A lone aspartate, near the end of the last helix, is the only acidic residue in this site on a putative pre-16S rRNA nuclease from Bacillota. The rest of the site is largely helical, mixing hydrophobic and polar side chains.

Target sequence: MRILGLDVGSRTIGVACSDPLLLTAQGMETIRRQSQKKDFARLKEIIKEKDVHRVVVGKPRHMNGDYSENMEKIEQFVSELKKVLPEMEFVYWDERLTTVMATQVLMEGNVRREKRKQFVDKMAAVLILQNYLDAQGG

The starting binder is a 76-residue minibinder: MIEIYKGSDDQYKVFIRTDNGLFSFLFQRDPDDPSVVYAFLVTHGEKPLSKSDLEEVKMVARLIFPNAKEIFIIYR

This is the structural model for those sequences.
């Protein structure tokens, strides 16, 4: 039984899944949002395939002052998702480390910043889930 | 103290105990460039990472990924 992590955005949903021993988070995919019906259908497929028993949903980042509106959108998303997954446990998770991503990069080479930033942004769901797993003791 | 847990060939969870606390990292190899490794800080210790802590993180990343040429430590 695994735990799923979600980074819910306006245009995408980042998806990460734990291993069966609940130790590590791995990225699965990024769902490009189309319609609620299609988005939820994909999530239900993943949940069944991976035998997910808990969904961790990241709270919005505090970086740009839109926190209240973004939190309402996430709460609405989860409320609608609960209707099609009534027995699923949902947990909101506040990742305290979301605000300082550009502070320190140690480099021994010349990796392009644009490529690095794109990858770091895609890791959001993984980091949310990993932070949750570590807080649960492992 | 250093504890290393393999998630996949390209991803490891690493715990590092320093004088500044227990830190956990997700070490992730770049999917497009096998010489690039990211060390994402997941859980910070009681105090900020010091310069010596950062050098230790780089050392562990090279131990896990010996062909890494560039190591990016992402933290808050």

Structures and outcomes alike are computed, not measured, and each effect comes from comparing predicted interfaces. Every design is built on, and compared with, the parent sequence, meaning the best so far.

## Design 1

Against the target, Q to T at position 11, V to R at 42 and R to E at 76 make for a worse predicted binder. Neither this design nor the starting sequence docks reliably, so contacts cannot explain the difference.

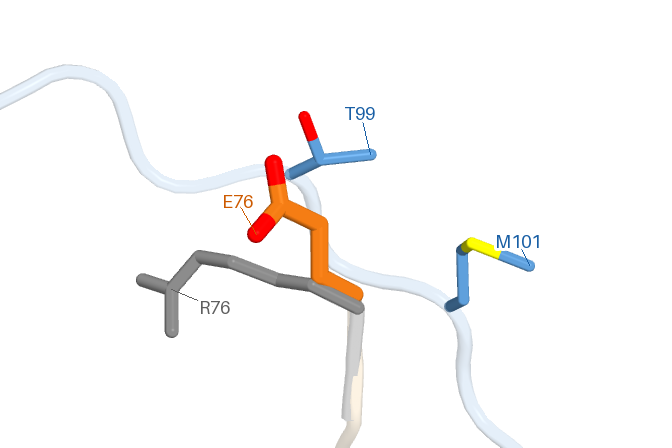
R to E at 76 near target T99 and M101, with the old side chain gray, the new one orange and target residues blue. Only one of the repeated predictions is pictured each time, with dashes for its possible hydrogen bonds; the text counts only contacts that most of the models share.

## Design 2

For F to W at position 15, the computed call is better. A defined pose appears, with the binder's second-strand W15 resting against target D134. The larger indole probably reaches a surface that phenylalanine cannot. This becomes the parent sequence.

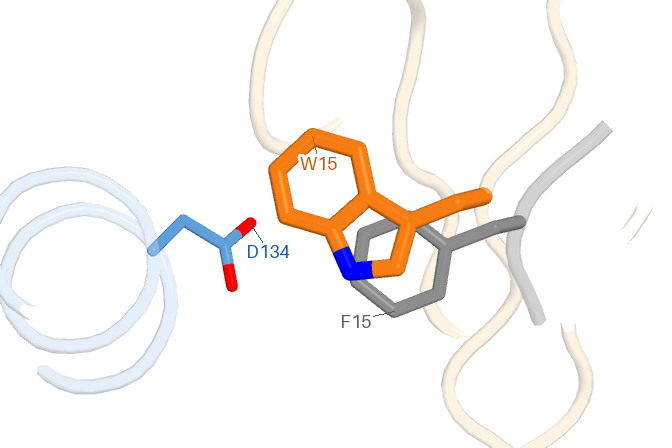
F to W at 15, with target D134.

## Design 3

S to A at position 24, P to T at 31 and R to A at 76 bring a predicted loss in complex formation. In the parent sequence, S24 hydrogen-bonds to target D134, P31 lies against target F119 and R76 against target L97. The pose becomes uncertain, perhaps partly because alanine lacks the serine hydroxyl.

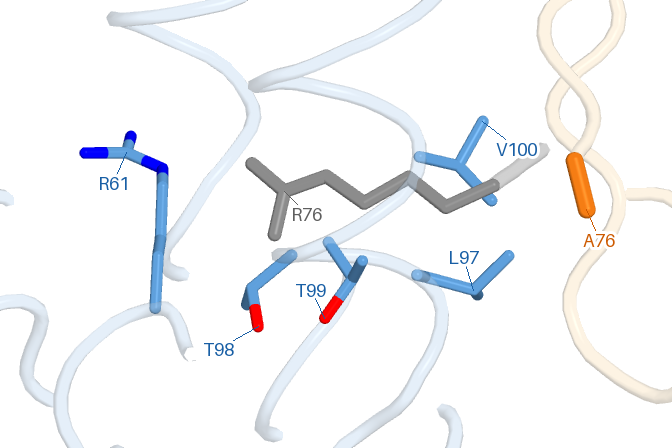
R to A at 76, with target L97, T98 and V100.

## Design 4

With F to Y at position 72, the modelled interaction keeps about the strength of the parent sequence. The phenylalanine touches target L106 and R116, while tyrosine hydrogen-bonds to target N110 and R116. Losses elsewhere, including binder F40 against target F119, may offset those bonds. The replacement is not kept.

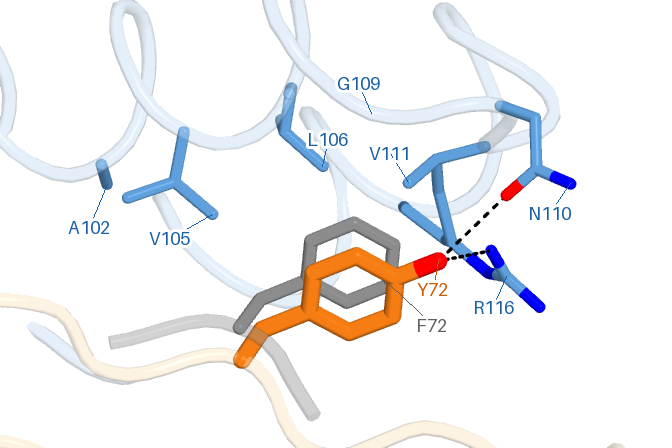
F to Y at 72, with target L106, N110 and R116.

## Design 5

W to M at position 15, V to W at 42 and R to W at 76 give a worse predicted binder. No dependable pose remains. The indole against target D134 is gone, and tryptophan may be too bulky where binder V42 fits against target Q130 and N131.

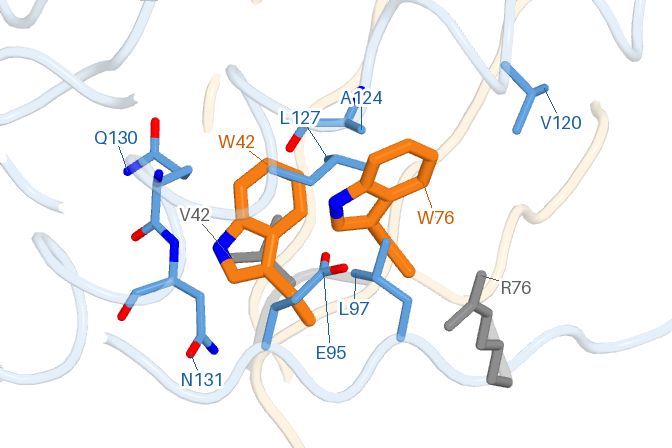
R to W at 76 and V to W at 42, overlaid on the earlier pose, with target L97, Q130 and N131.

## Design 6

L to I at position 26, V to N at 42 and Y to V at 75 are computed to be far worse. In the parent sequence, L26 grazes target M123 and L127, V42 meets target Q130 and N131, and Y75 covers target V100. The design has no trustworthy placement, and the blame cannot be divided.

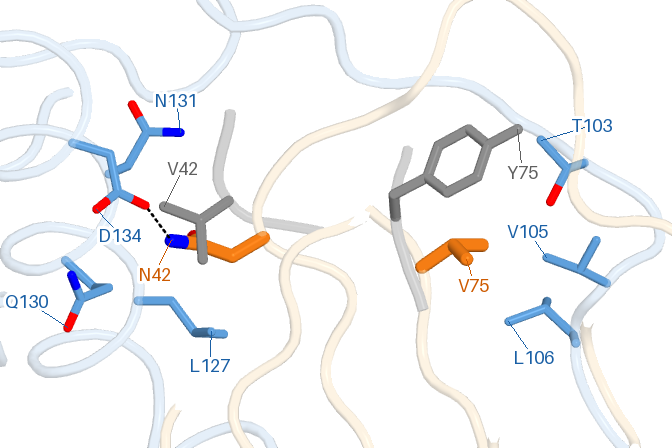
V to N at 42 and Y to V at 75, with target V105, Q130 and N131.

## Design 7

S to N at position 8 and R to N at 76 yield a predicted gain. The serine only brushes target Q26, whereas the longer asparagine hydrogen-bonds to it, a natural pairing of amides. Binder residue 76 moves from target L97 to V100, and binder Q28 picks up target M123. Either replacement may contribute, and both enter the parent sequence.

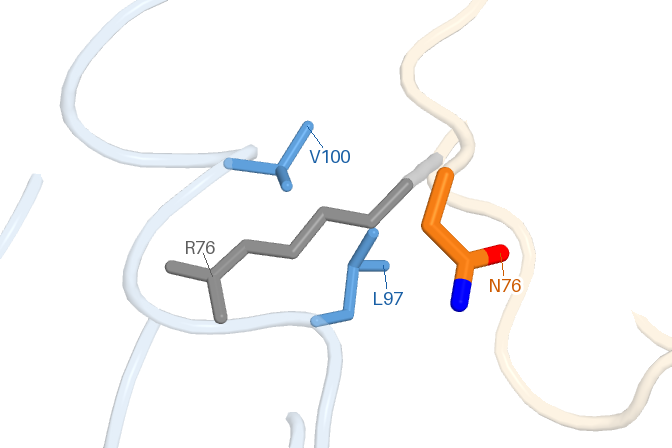
R to N at 76, with target L97 and V100.

## Design 8

With Q to S at position 11, K to R at 13 and F to L at 72, the modelled interaction loses much of its strength. Arginine preserves the salt bridge to target D134, but serine loses a light touch around target Q26, and residue 72 trades target E108 for R116. The pose shifts, breaking the bond from binder S24 to target D134.

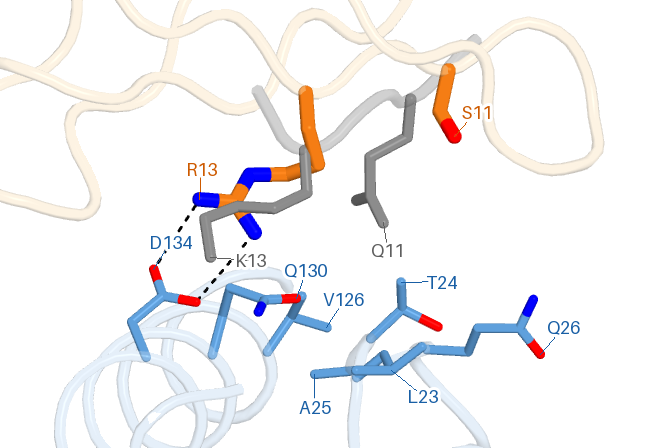
K to R at 13 and Q to S at 11, with target Q26, Q130 and D134.

## Design 9

N to S at position 8, Q to R at 11 and N to R at 76 make for a far worse predicted binder, with no reliable pose. The reversions at 8 and 76 restore a sequence that docks, so arginine at 11 is the likely disruptor, perhaps crowding the target strand around Q26.

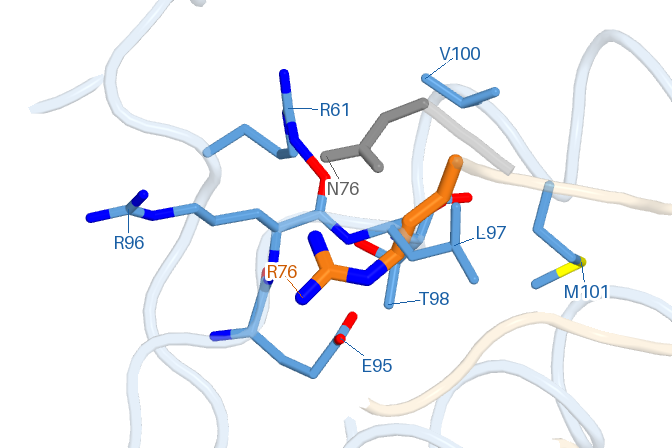
N to R at 76, overlaid on the earlier pose, with target L97 and V100.

## Design 10

For V to L at position 36, the computed call is worse. Valine skims target N110, and leucine just as lightly meets target R112 and R116. The pose moves, separating binder F40 from target V105 and binder I74 from target M101, which may account for the cost.

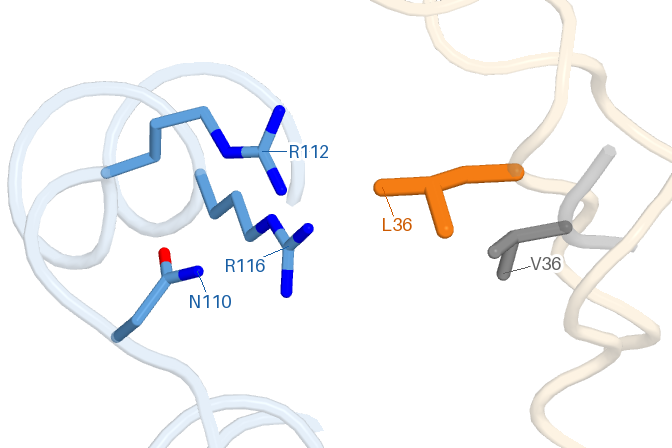
V to L at 36, with target N110, R112 and R116.

## Design 11

G to H at position 7 and Y to L at 38 lead to a predicted loss. Histidine touches target T24 in place of glycine's backbone hydrogen bond to target Q26. Leucine retains target F119 but loses V105. In the shifted pose, binder W15 leaves target D134, and new salt bridges to target K122 apparently fail to compensate.

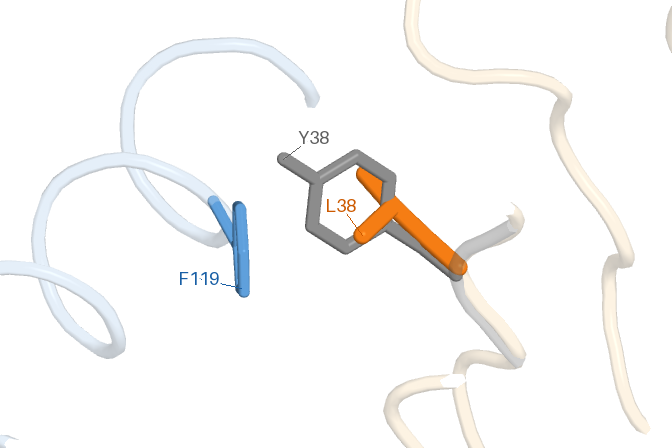
Y to L at 38, with target F119.

## Design 12

With V to K at position 36, T to R at 43 and K to E at 51, the modelled interaction gains greatly in strength. Threonine's hydrogen bond to target D134 gives way to arginine lying against target D134 and A135. Binder K36 and E51 make no lasting target contact. The pose shifts, and binder D30 and D32 form salt bridges with target R116. No replacement can be credited alone, and all three join the parent sequence.

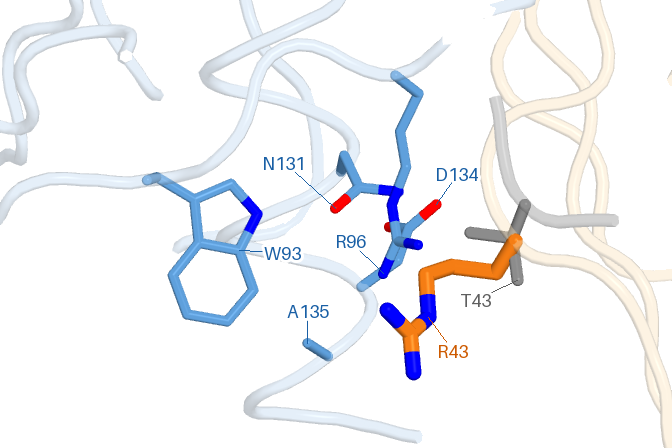
T to R at 43, with target N131, D134 and A135.

## Design 13

Y to H at position 38, I to Y at 74 and Y to N at 75 give a far worse predicted binder. Residue 38 leaves target V105 and L106 for F119, and residue 74 leaves target M101 and V105 for R116 and V120. Binder N75 settles around target T103. The displaced binder forfeits its salt bridges to target R116, suggesting that the original hydrophobic fit helps position it.

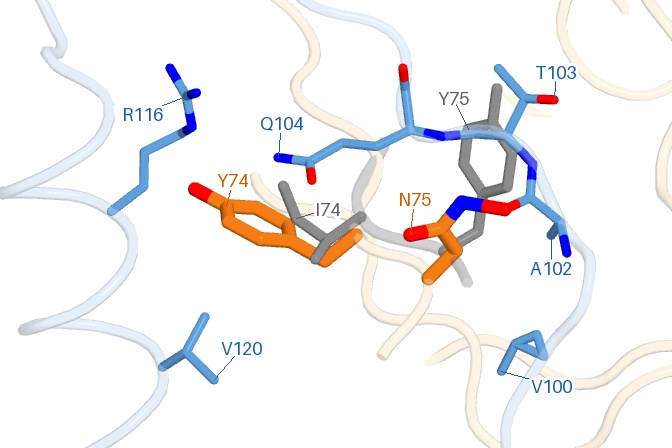
I to Y at 74 and Y to N at 75, with target T103, R116 and V120.

## Design 14

K to V at position 36 and N to H at 76 are computed to be worse. Neither residue at 36 holds a target contact, and residue 76 only exchanges a glancing touch on target T98 for L97 and M101. The salt bridges to target R116 disappear, so the effect may be indirect.

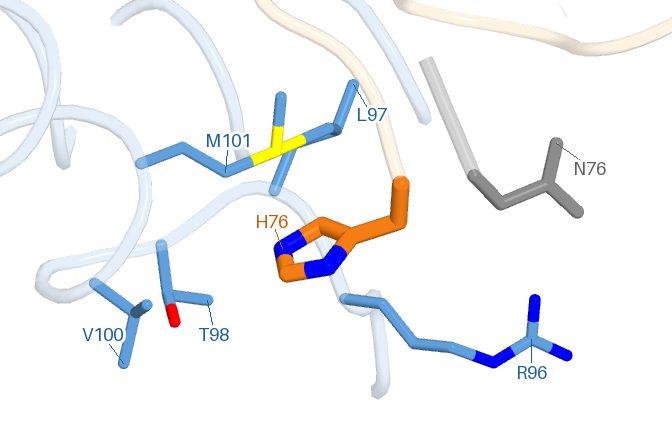
N to H at 76, with target L97, T98 and M101.

## Design 15

L to F at position 41 brings a predicted loss. The leucine's backbone hydrogen-bonds to target T98, whereas phenylalanine makes no stable contact. Its bulk may nudge the strand, since the salt bridges to target R116 also go, despite added packing on target F119.

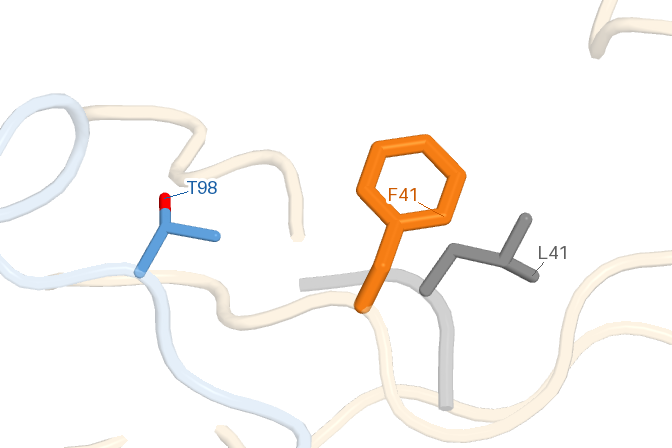
L to F at 41, with target T98.

## Design 16

With W to F at position 15, the modelled interaction weakens sharply. The smaller ring no longer reaches target D134. Binder K13 also loses its packing there, and binder L41 its bond to target T98. Together with Design 2, this suggests that tryptophan steadies the wider interface.

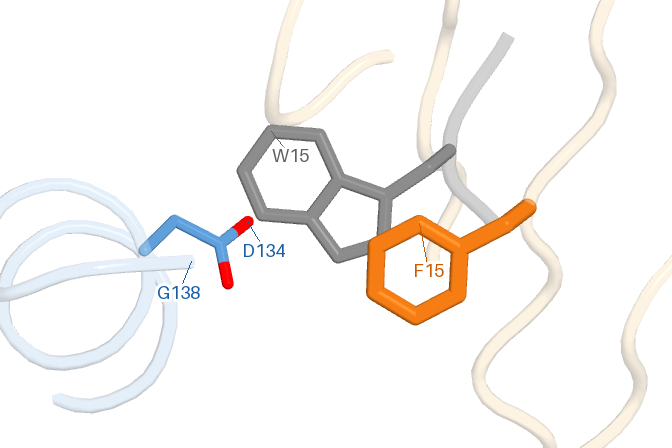
W to F at 15, with target D134 and G138.

## Design 17

Q to F at position 11 and S to E at 24 make for a far worse predicted binder that cannot be placed with confidence. Phenylalanine cannot replace glutamine's hydrogen bond to target Q26. Glutamate substitutes a potentially repelling charge for the hydroxyl bonded to target D134. Either could be responsible.

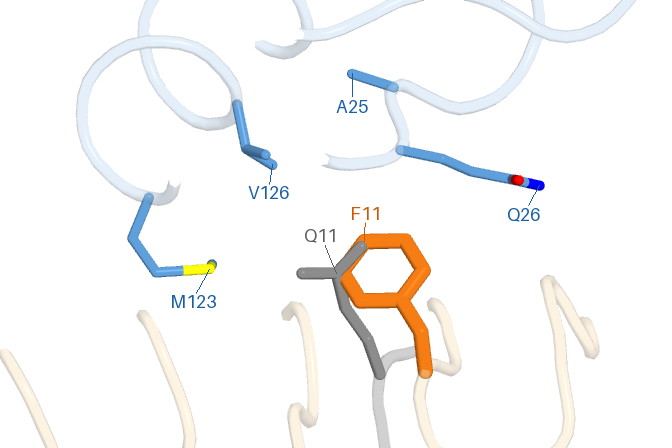
Q to F at 11, with target A25, Q26 and V126.

## What the target favors

The best sequence is Design 12, predicted to bind far better than the start: MIEIYKGNDDQYKVWIRTDNGLFSFLFQRDPDDPSKVYAFLVRHGEKPLSESDLEEVKMVARLIFPNAKEIFIIYN

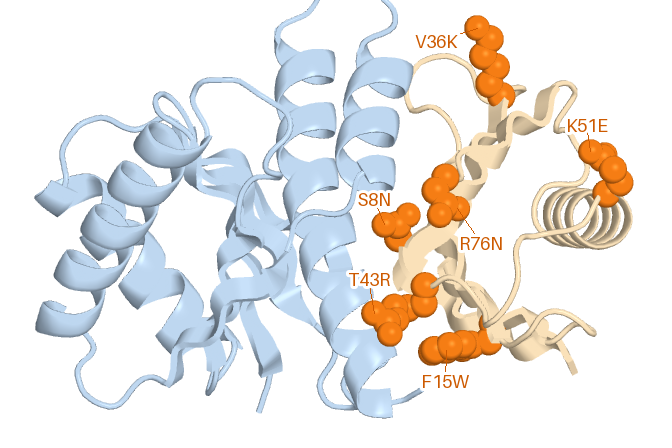
The final complex, with the target pale blue, the binder pale orange and side chains that differ from the start as orange spheres.

The predictions favor surrounding target D134 with binder W15, the hydroxyl of S24 and the basic K13 and R43. Tryptophan at 15 has the clearest support, having been tested alone in both directions. Target Q26 takes hydrogen bonds from the amides of binder N8 and Q11 and the backbone of G7, while target R116 pairs with the acidic binder D30 and D32.

Hydrophobic binder residues L26, Y38, F40 and I74 cover target M101, V105, L106, M123 and L127. Binder L41 and V42 add backbone hydrogen bonds to target T98 and N131.

The predictions argue against phenylalanine at binder position 15 or 41 and leucine at 36. Less certainly, because these come from combined replacements, they disfavor losing the amide at 11, the hydroxyl at 24, the tyrosine at 38 or the valine at 42. New contacts bring no expected benefit when established ones are lost in exchange.